# Shaping a minibinder against a DUF1844 protein

A binder for this site has to cover a greasy helical surface rich in leucine and phenylalanine while accommodating the charged side chains around it. The target is a DUF1844 domain-containing protein from a Myxococcales bacterium, and the binder is a helical minibinder of 92 residues.

Target sequence: MTAPEPSLSDLAEFIAALALAAMGRSPIPGEELPVDRDRAQWLIGLIGKLEASLGPQVDATERQQIVQVLSQLRGLYAKL

Starting design: MTEEEREEVKEEIEKFFKGSGKAKKFIDIVNYWYELGPGTDAVLTFMLVLIKYPNKSKEEIVEILEKELNKSENPEEFKEVLSILIEGKEEA

Structure prediction before any mutation:
Amino acid sequence: MTAPEPSLSDLAEFIAALALAAMGRSPIPGEELPVDRDRAQWLIGLIGKLEASLGPQVDATERQQIVQVLSQLRGLYAKL
Amino acid sequence: MTEEEREEVKEEIEKFFKGSGKAKKFIDIVNYWYELGPGTDAVLTFMLVLIKYPNKSKEEIVEILEKELNKSENPEEFKEVLSILIEGKEEA
């Protein structure tokens, strides 16, 4: 019986949640967290490296989702 | 990854995602893939180290991940993930 493996999209989603938290956005509605700009920048950069490492075998829809997440995070980071 | 480490990280995921639907998703991933063996260890370890040590620097996280590499049954996959995520791709 085969089991699912983590996808790069799942990893990117996880890192994105941590990056949002580093930018002060808790995954829990109504909570605010301290901003750590260096950590946010590094985590966003990790997602960028994941996107750049995608091979042709990655579904086009999954690639586009990672690209959109990255764009949104960079936009938020610029407004800090 | 030891069972004790897995349980500790699940606690960190619950704390971080408490009150959101993502907690269940990521805890299910940790439980399911960890029990399948070392083929998922590199990615799971990376996810877990990031959430477990929110105040550690990039350099400290890299050192922790290198330590986990020495424990891995699949060190080549772990090294590949580390080189992509930490050093970045050098000019091709």
């Amino acid at each position: 019986m085969t089991a699912p493996e983590p996808s790069l999209s799942d990893l990117a989603e996880f890192i994105a949640a941590l990056a949002l938290a580093a930018m002060g956005r808790s995954p829990i509605p109504g909570e605010e967290l301290p901003v750590d700009r260096d950590r946010a920048q590094w985590l966003i950069g990790l997602i960028g490296k994941l996107e750049a490492s995608l091979g042709p075998q990655v579904d086009a829809t999954e690639r586009q989702q990672i690209v959109q997440v990255l764009s949104q995070l960079r936009g938020l980071y610029a407004k800090l | 990854m030891t069972e004790e480490e897995r349980e500790e990280v699940k606690e960190e995921i619950e704390k971080f995602f408490k009150g959101s639907g993502k907690a269940k998703k990521f805890i299910d991933i940790v439980n399911y893939w960890y029990e399948l063996g070392p083929g998922t260890d590199a990615v799971l370890t990376f996810m877990l180290v990031l959430i477990k040590y929110p105040n550690k620097s990039k350099e400290e996280i890299v050192e922790i991940l290198e330590k986990e590499l020495n424990k891995s049954e699949n060190p080549e996959e772990f090294k590949e993930v580390l080189s992509i995520l930490i050093e970045g791709k050098e000019e091709a």

All structures here are predictions, and every binding outcome is computed from them, not measured. Each variant is built on and compared with the best design so far, called the template. Replacements always refer to binder residues.

## Y32D and W33R

In the binder's second helix, Y32 rests on target A3 and P4, and W33 on target P6. The variant ranks far lower, with no reliable pose. Charged side chains are probably poor substitutes for rings lying against prolines, though either replacement could be responsible.

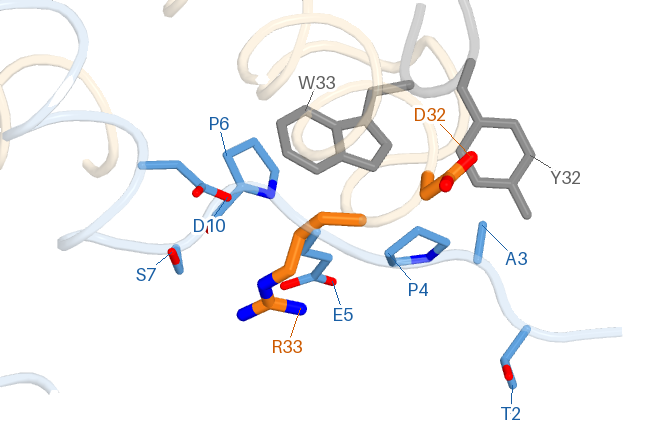
Y32D and W33R overlaid on the template's pose near target P4 and P6, with old side chains gray, new ones orange and target residues blue. Dashes in these pictures mark polar contacts in a single prediction; some don't hold up in repeat predictions, and the text doesn't count them.

## K18I, F26I and K58M

Binder K18 grazes target I28, F26 lies against target E13 and F14, and K58 against target W42. Much weaker binding is predicted, and the model cannot place the binder confidently. Losing the broad F26 ring is a plausible but unisolated cause.

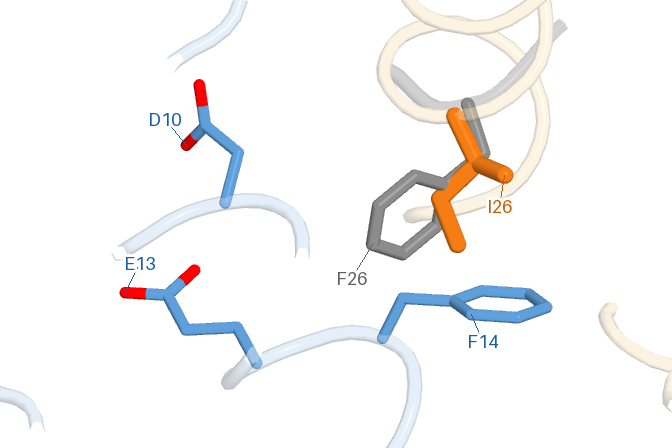
F26I beside target D10, E13 and F14.

## T40N and D41R

Neither of these third-helix residues touches the target consistently. The variant ranks higher and becomes the template. The new side chains make no steady contact either, so contacts leave the gain unexplained.

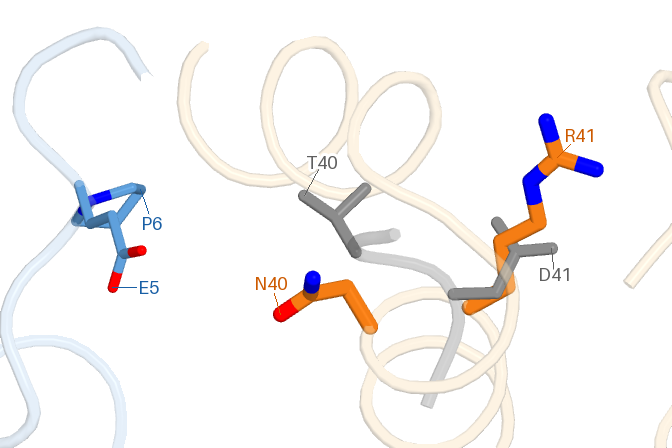
T40N and D41R near target E5 and P6.

## L50T and K89L

Binder L50 sits against target L18, W42 and L43, with a backbone hydrogen bond to target R39; K89, in the fifth helix, has no steady partner. This variant is predicted to bind more tightly, and both replacements carry forward.

T50 keeps only the hydrogen bond, while L89 reaches target W42. Binder W33, N40 and E91 also gain contacts. Leucine against the tryptophan ring may outweigh the packing lost at position 50.

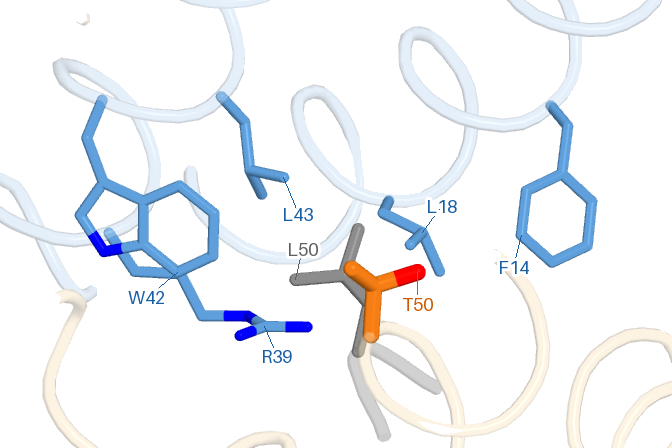
L50T among target L18, R39, W42 and L43.

## S20N and F46Y

Binder S20, in a loop, brushes target P27, and F46 meets target L46 from the third helix. By the model, the variant is far less likely to bind. No dependable pose emerges. Burying tyrosine's hydroxyl against leucine could be costly, although S20N may contribute.

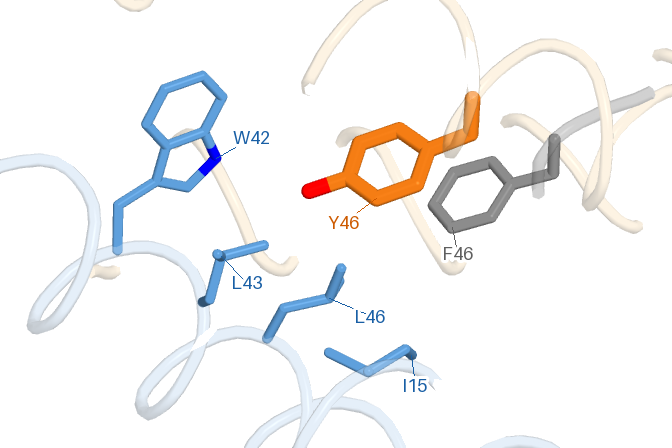
F46Y near target I15, W42, L43 and L46.

## D28E, T50L and G88A

Binder D28 has no steady contact, T50 bonds to target R39 through the backbone, and G88 only skims target L46 and K49. The result is expected to be a stronger binder and becomes the template.

The restored leucine keeps that bond and regains target W42, A88 touches target L50, and E28 stays unengaged. Added nonpolar packing may help, as may alanine's preference for helices.

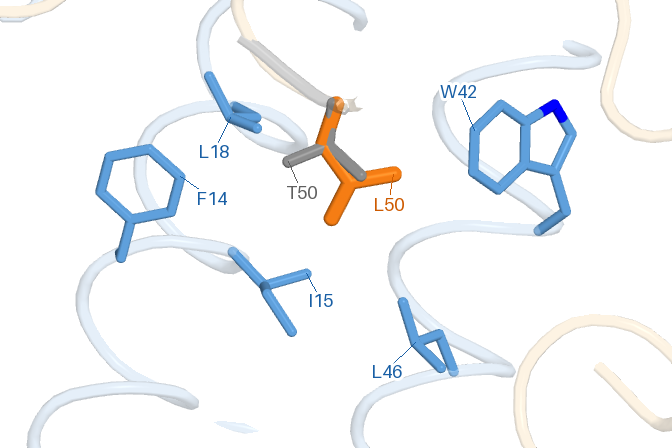
T50L beside target L18, W42 and L46.

## K18R and L50F

In the template, K18 lies on target I28, and L50 contacts target R39 and W42. The pair ranks much lower.

Yet R18 adds a salt bridge to target E31, and F50 additionally reaches target L18, L43 and L46. Binder I13 loses target F14, hinting that the larger ring disturbs the fit. More contacts need not mean a better design.

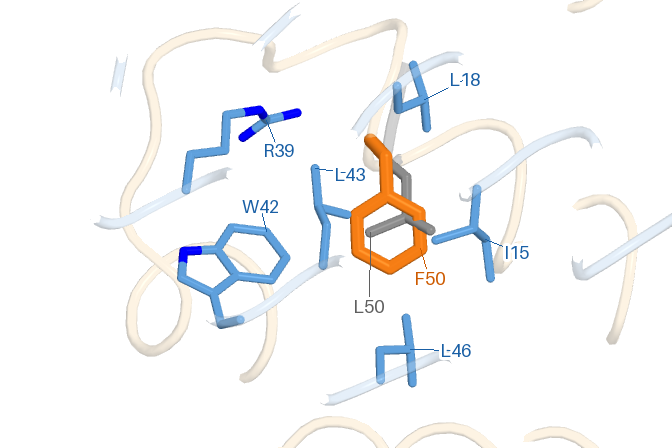
L50F among target L18, W42, L43 and L46.

## K22R, W33F and F46Q

Binder K22 forms a salt bridge with target E13, W33 covers target P6 and D10, and F46 touches target L46. Predicted binding is far weaker, with no trustworthy pose. The first two replacements are conservative, so suspicion falls on putting another polar group at position 46.

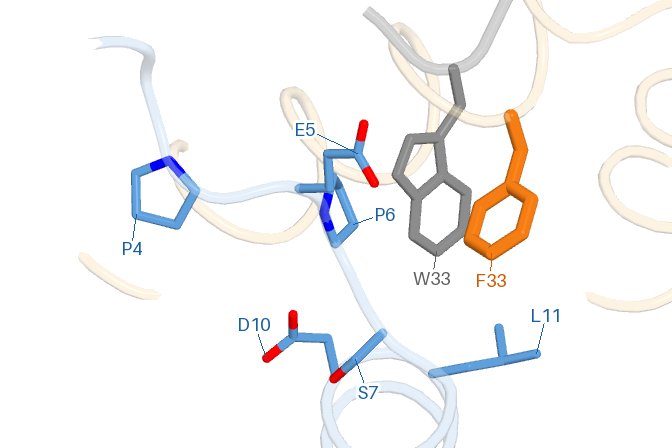
W33F near target P6 and D10.

## P54Y and K58E

Loop residue P54 lightly touches target D36 and R39, while K58, in the fourth helix, leans on target W42. The variant is expected to be a much weaker binder.

Y54 packs and hydrogen-bonds with target L18, A22 and R39, and E58 still meets W42. However, binder F16, N40 and L50 each lose a contact. Removing proline may reshape the loop and shift the interface.

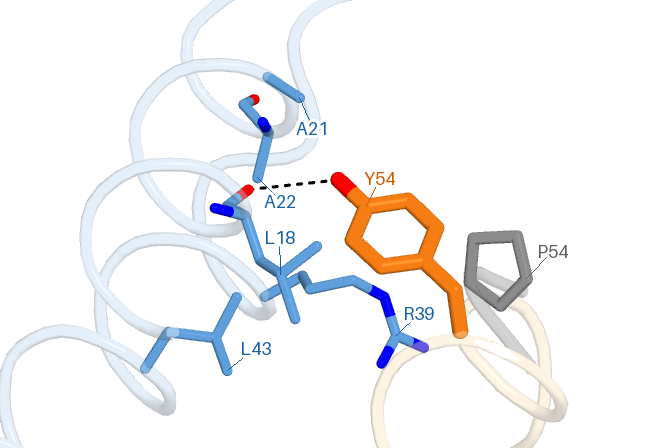
P54Y near target L18, A22 and R39.

## K22T, M47W and I61M

Binder K22 pairs with target E13, M47 nestles against target L11 and F14, and I61 meets target W42. This combination ranks lower.

T22 gives up the salt bridge. W47 and M61 keep their partners, but binder V43 loses target L11. Both the missing charge and tryptophan's bulk could matter.

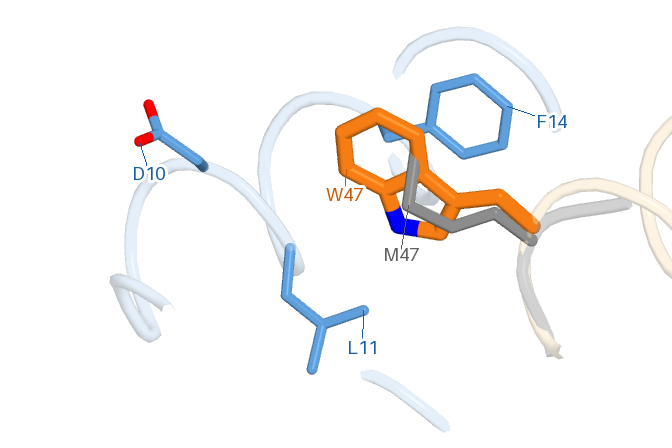
M47W beside target L11 and F14.

## F16L and N40S

From the first helix, F16 spans target A17, L18, A21 and P27; N40 touches target P6. The ranking is essentially unchanged, and the template stays.

L16 retains only A21, while S40 keeps P6. New contacts from binder K25, F26 and L36 may compensate for the smaller hydrophobic side chain.

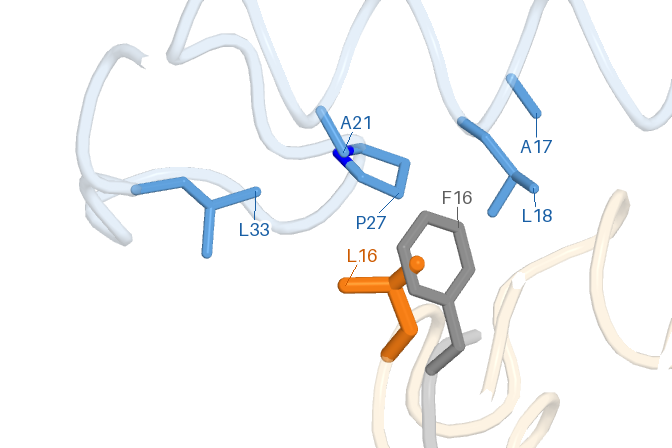
F16L near target A17, L18, A21 and P27.

## N40I and M47W

Binder N40 sits by target P6, and M47 by target L11 and F14. The model makes this variant much less likely to bind.

Both new residues keep those partners, but binder V43 again loses target L11, and F16 and I51 also shed contacts. The repetition suggests that rigid tryptophan crowds a space that flexible methionine fits, though M47W never appears alone.

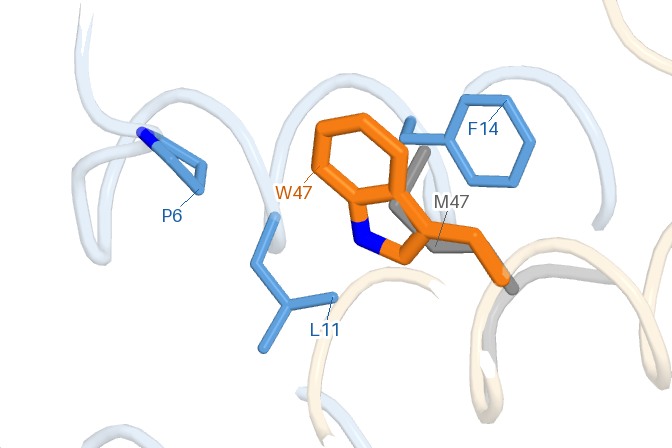
M47W with target P6, L11 and F14.

## Y32E, K56L and A88E

Binder Y32 contacts target P4, K56 grazes target R39 and W42, and A88 touches target L50. Predicted binding is about the same, so none is kept.

E32 and L56 preserve those contacts. E88 keeps target L50, adds K49 and hydrogen-bonds to S53. These positions seem tolerant, and the earlier loss of pose is harder to blame simply on an acid at 32.

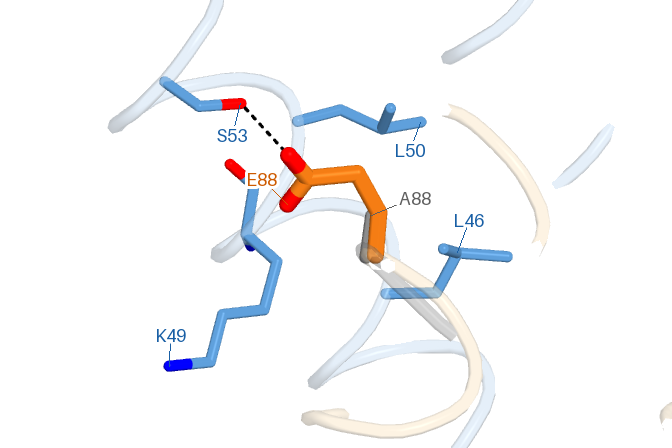
A88E beside target K49, L50 and S53.

## F16E and A92K

Binder F16 covers the patch around target A21, and the terminal A92 tucks against target G45 and L46. The variant ranks far below the template.

E16 scarcely reaches the patch, K92 has no steady contact, and binder K22 loses its salt bridge. A carboxylate likely suits this nonpolar patch less than phenylalanine or leucine does.

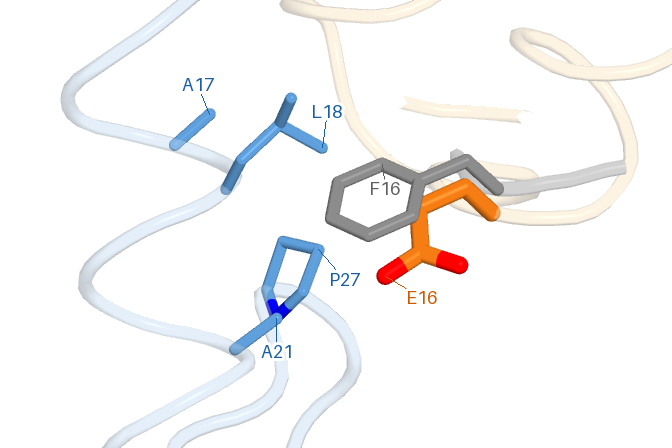
F16E near target A17, L18, A21 and P27.

## Y53Q and A92E

Loop residue Y53 just brushes target R39, while A92 contacts target G45 and L46. Binding is predicted to weaken greatly.

Q53 gains a backbone hydrogen bond to R39, but E92 disengages. With either charge losing this contact, position 92 may need something small or nonpolar.

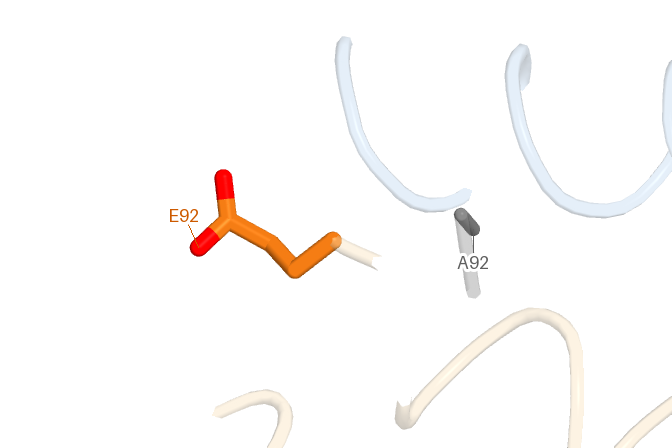
A92E, with the old binder overlaid on the new pose and no target residue close enough to draw.

## L85R and A92L

In the fifth helix, L85 makes glancing contact with target L11, L46 and L50; A92 again starts against target G45 and L46. A far weaker binder is expected.

R85 meets target L8, L92 has no steady partner, and binder A88 and L89 lose their packing. Arginine may unseat this helix. Since even leucine loses contact at 92, small size may be what counts there.

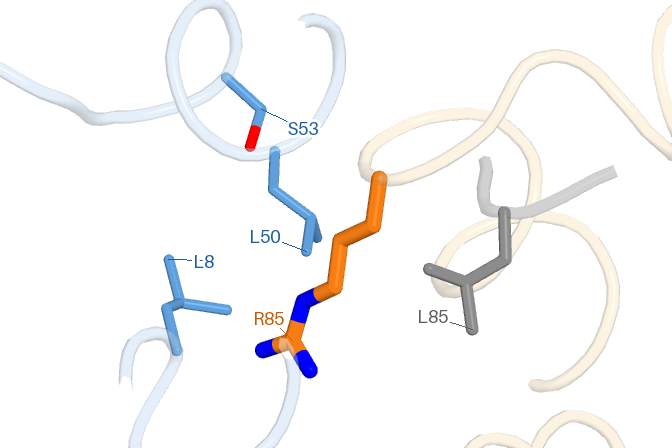
L85R near target L8, L50 and S53, with the old binder overlaid on the new pose.

## The best design

The best design is the template formed by D28E, T50L and G88A. It ranks far higher than the start and has a confidently predicted interface. Its net replacements are D28E, T40N, D41R, G88A and K89L.

Final sequence: MTEEEREEVKEEIEKFFKGSGKAKKFIEIVNYWYELGPGNRAVLTFMLVLIKYPNKSKEEIVEILEKELNKSENPEEFKEVLSILIEALEEA

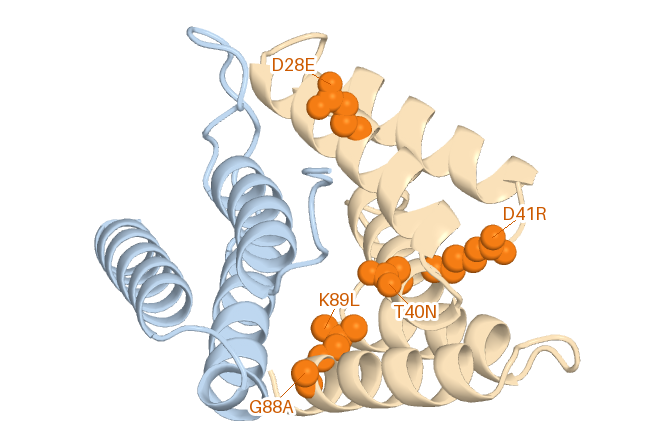
The final complex, with the target pale blue, the binder pale orange and side chains that differ from the start as orange spheres.

## What this target wants

The predictions favor well-fitted hydrophobic packing bordered by complementary charges. Binder F26, M47 and I51 cover target F14, with F46 against target L46 and F16 on the patch around target A21. Binder L50, K58, I61 and L89 surround target W42. At the margins, W33 covers target P6, lysines 22 and 25 pair with the acidic target D10 and E13, and alanines 88 and 92 fit against the helix bearing target L46.

The predictions disfavor polar groups at binder position 46, charge at 16 or 85, large rings at 47, 50 or 54, and anything bigger than alanine at 92. Positions 32, 56 and 88 appear more forgiving. Because every variant combines replacements, these position-by-position preferences remain inferences.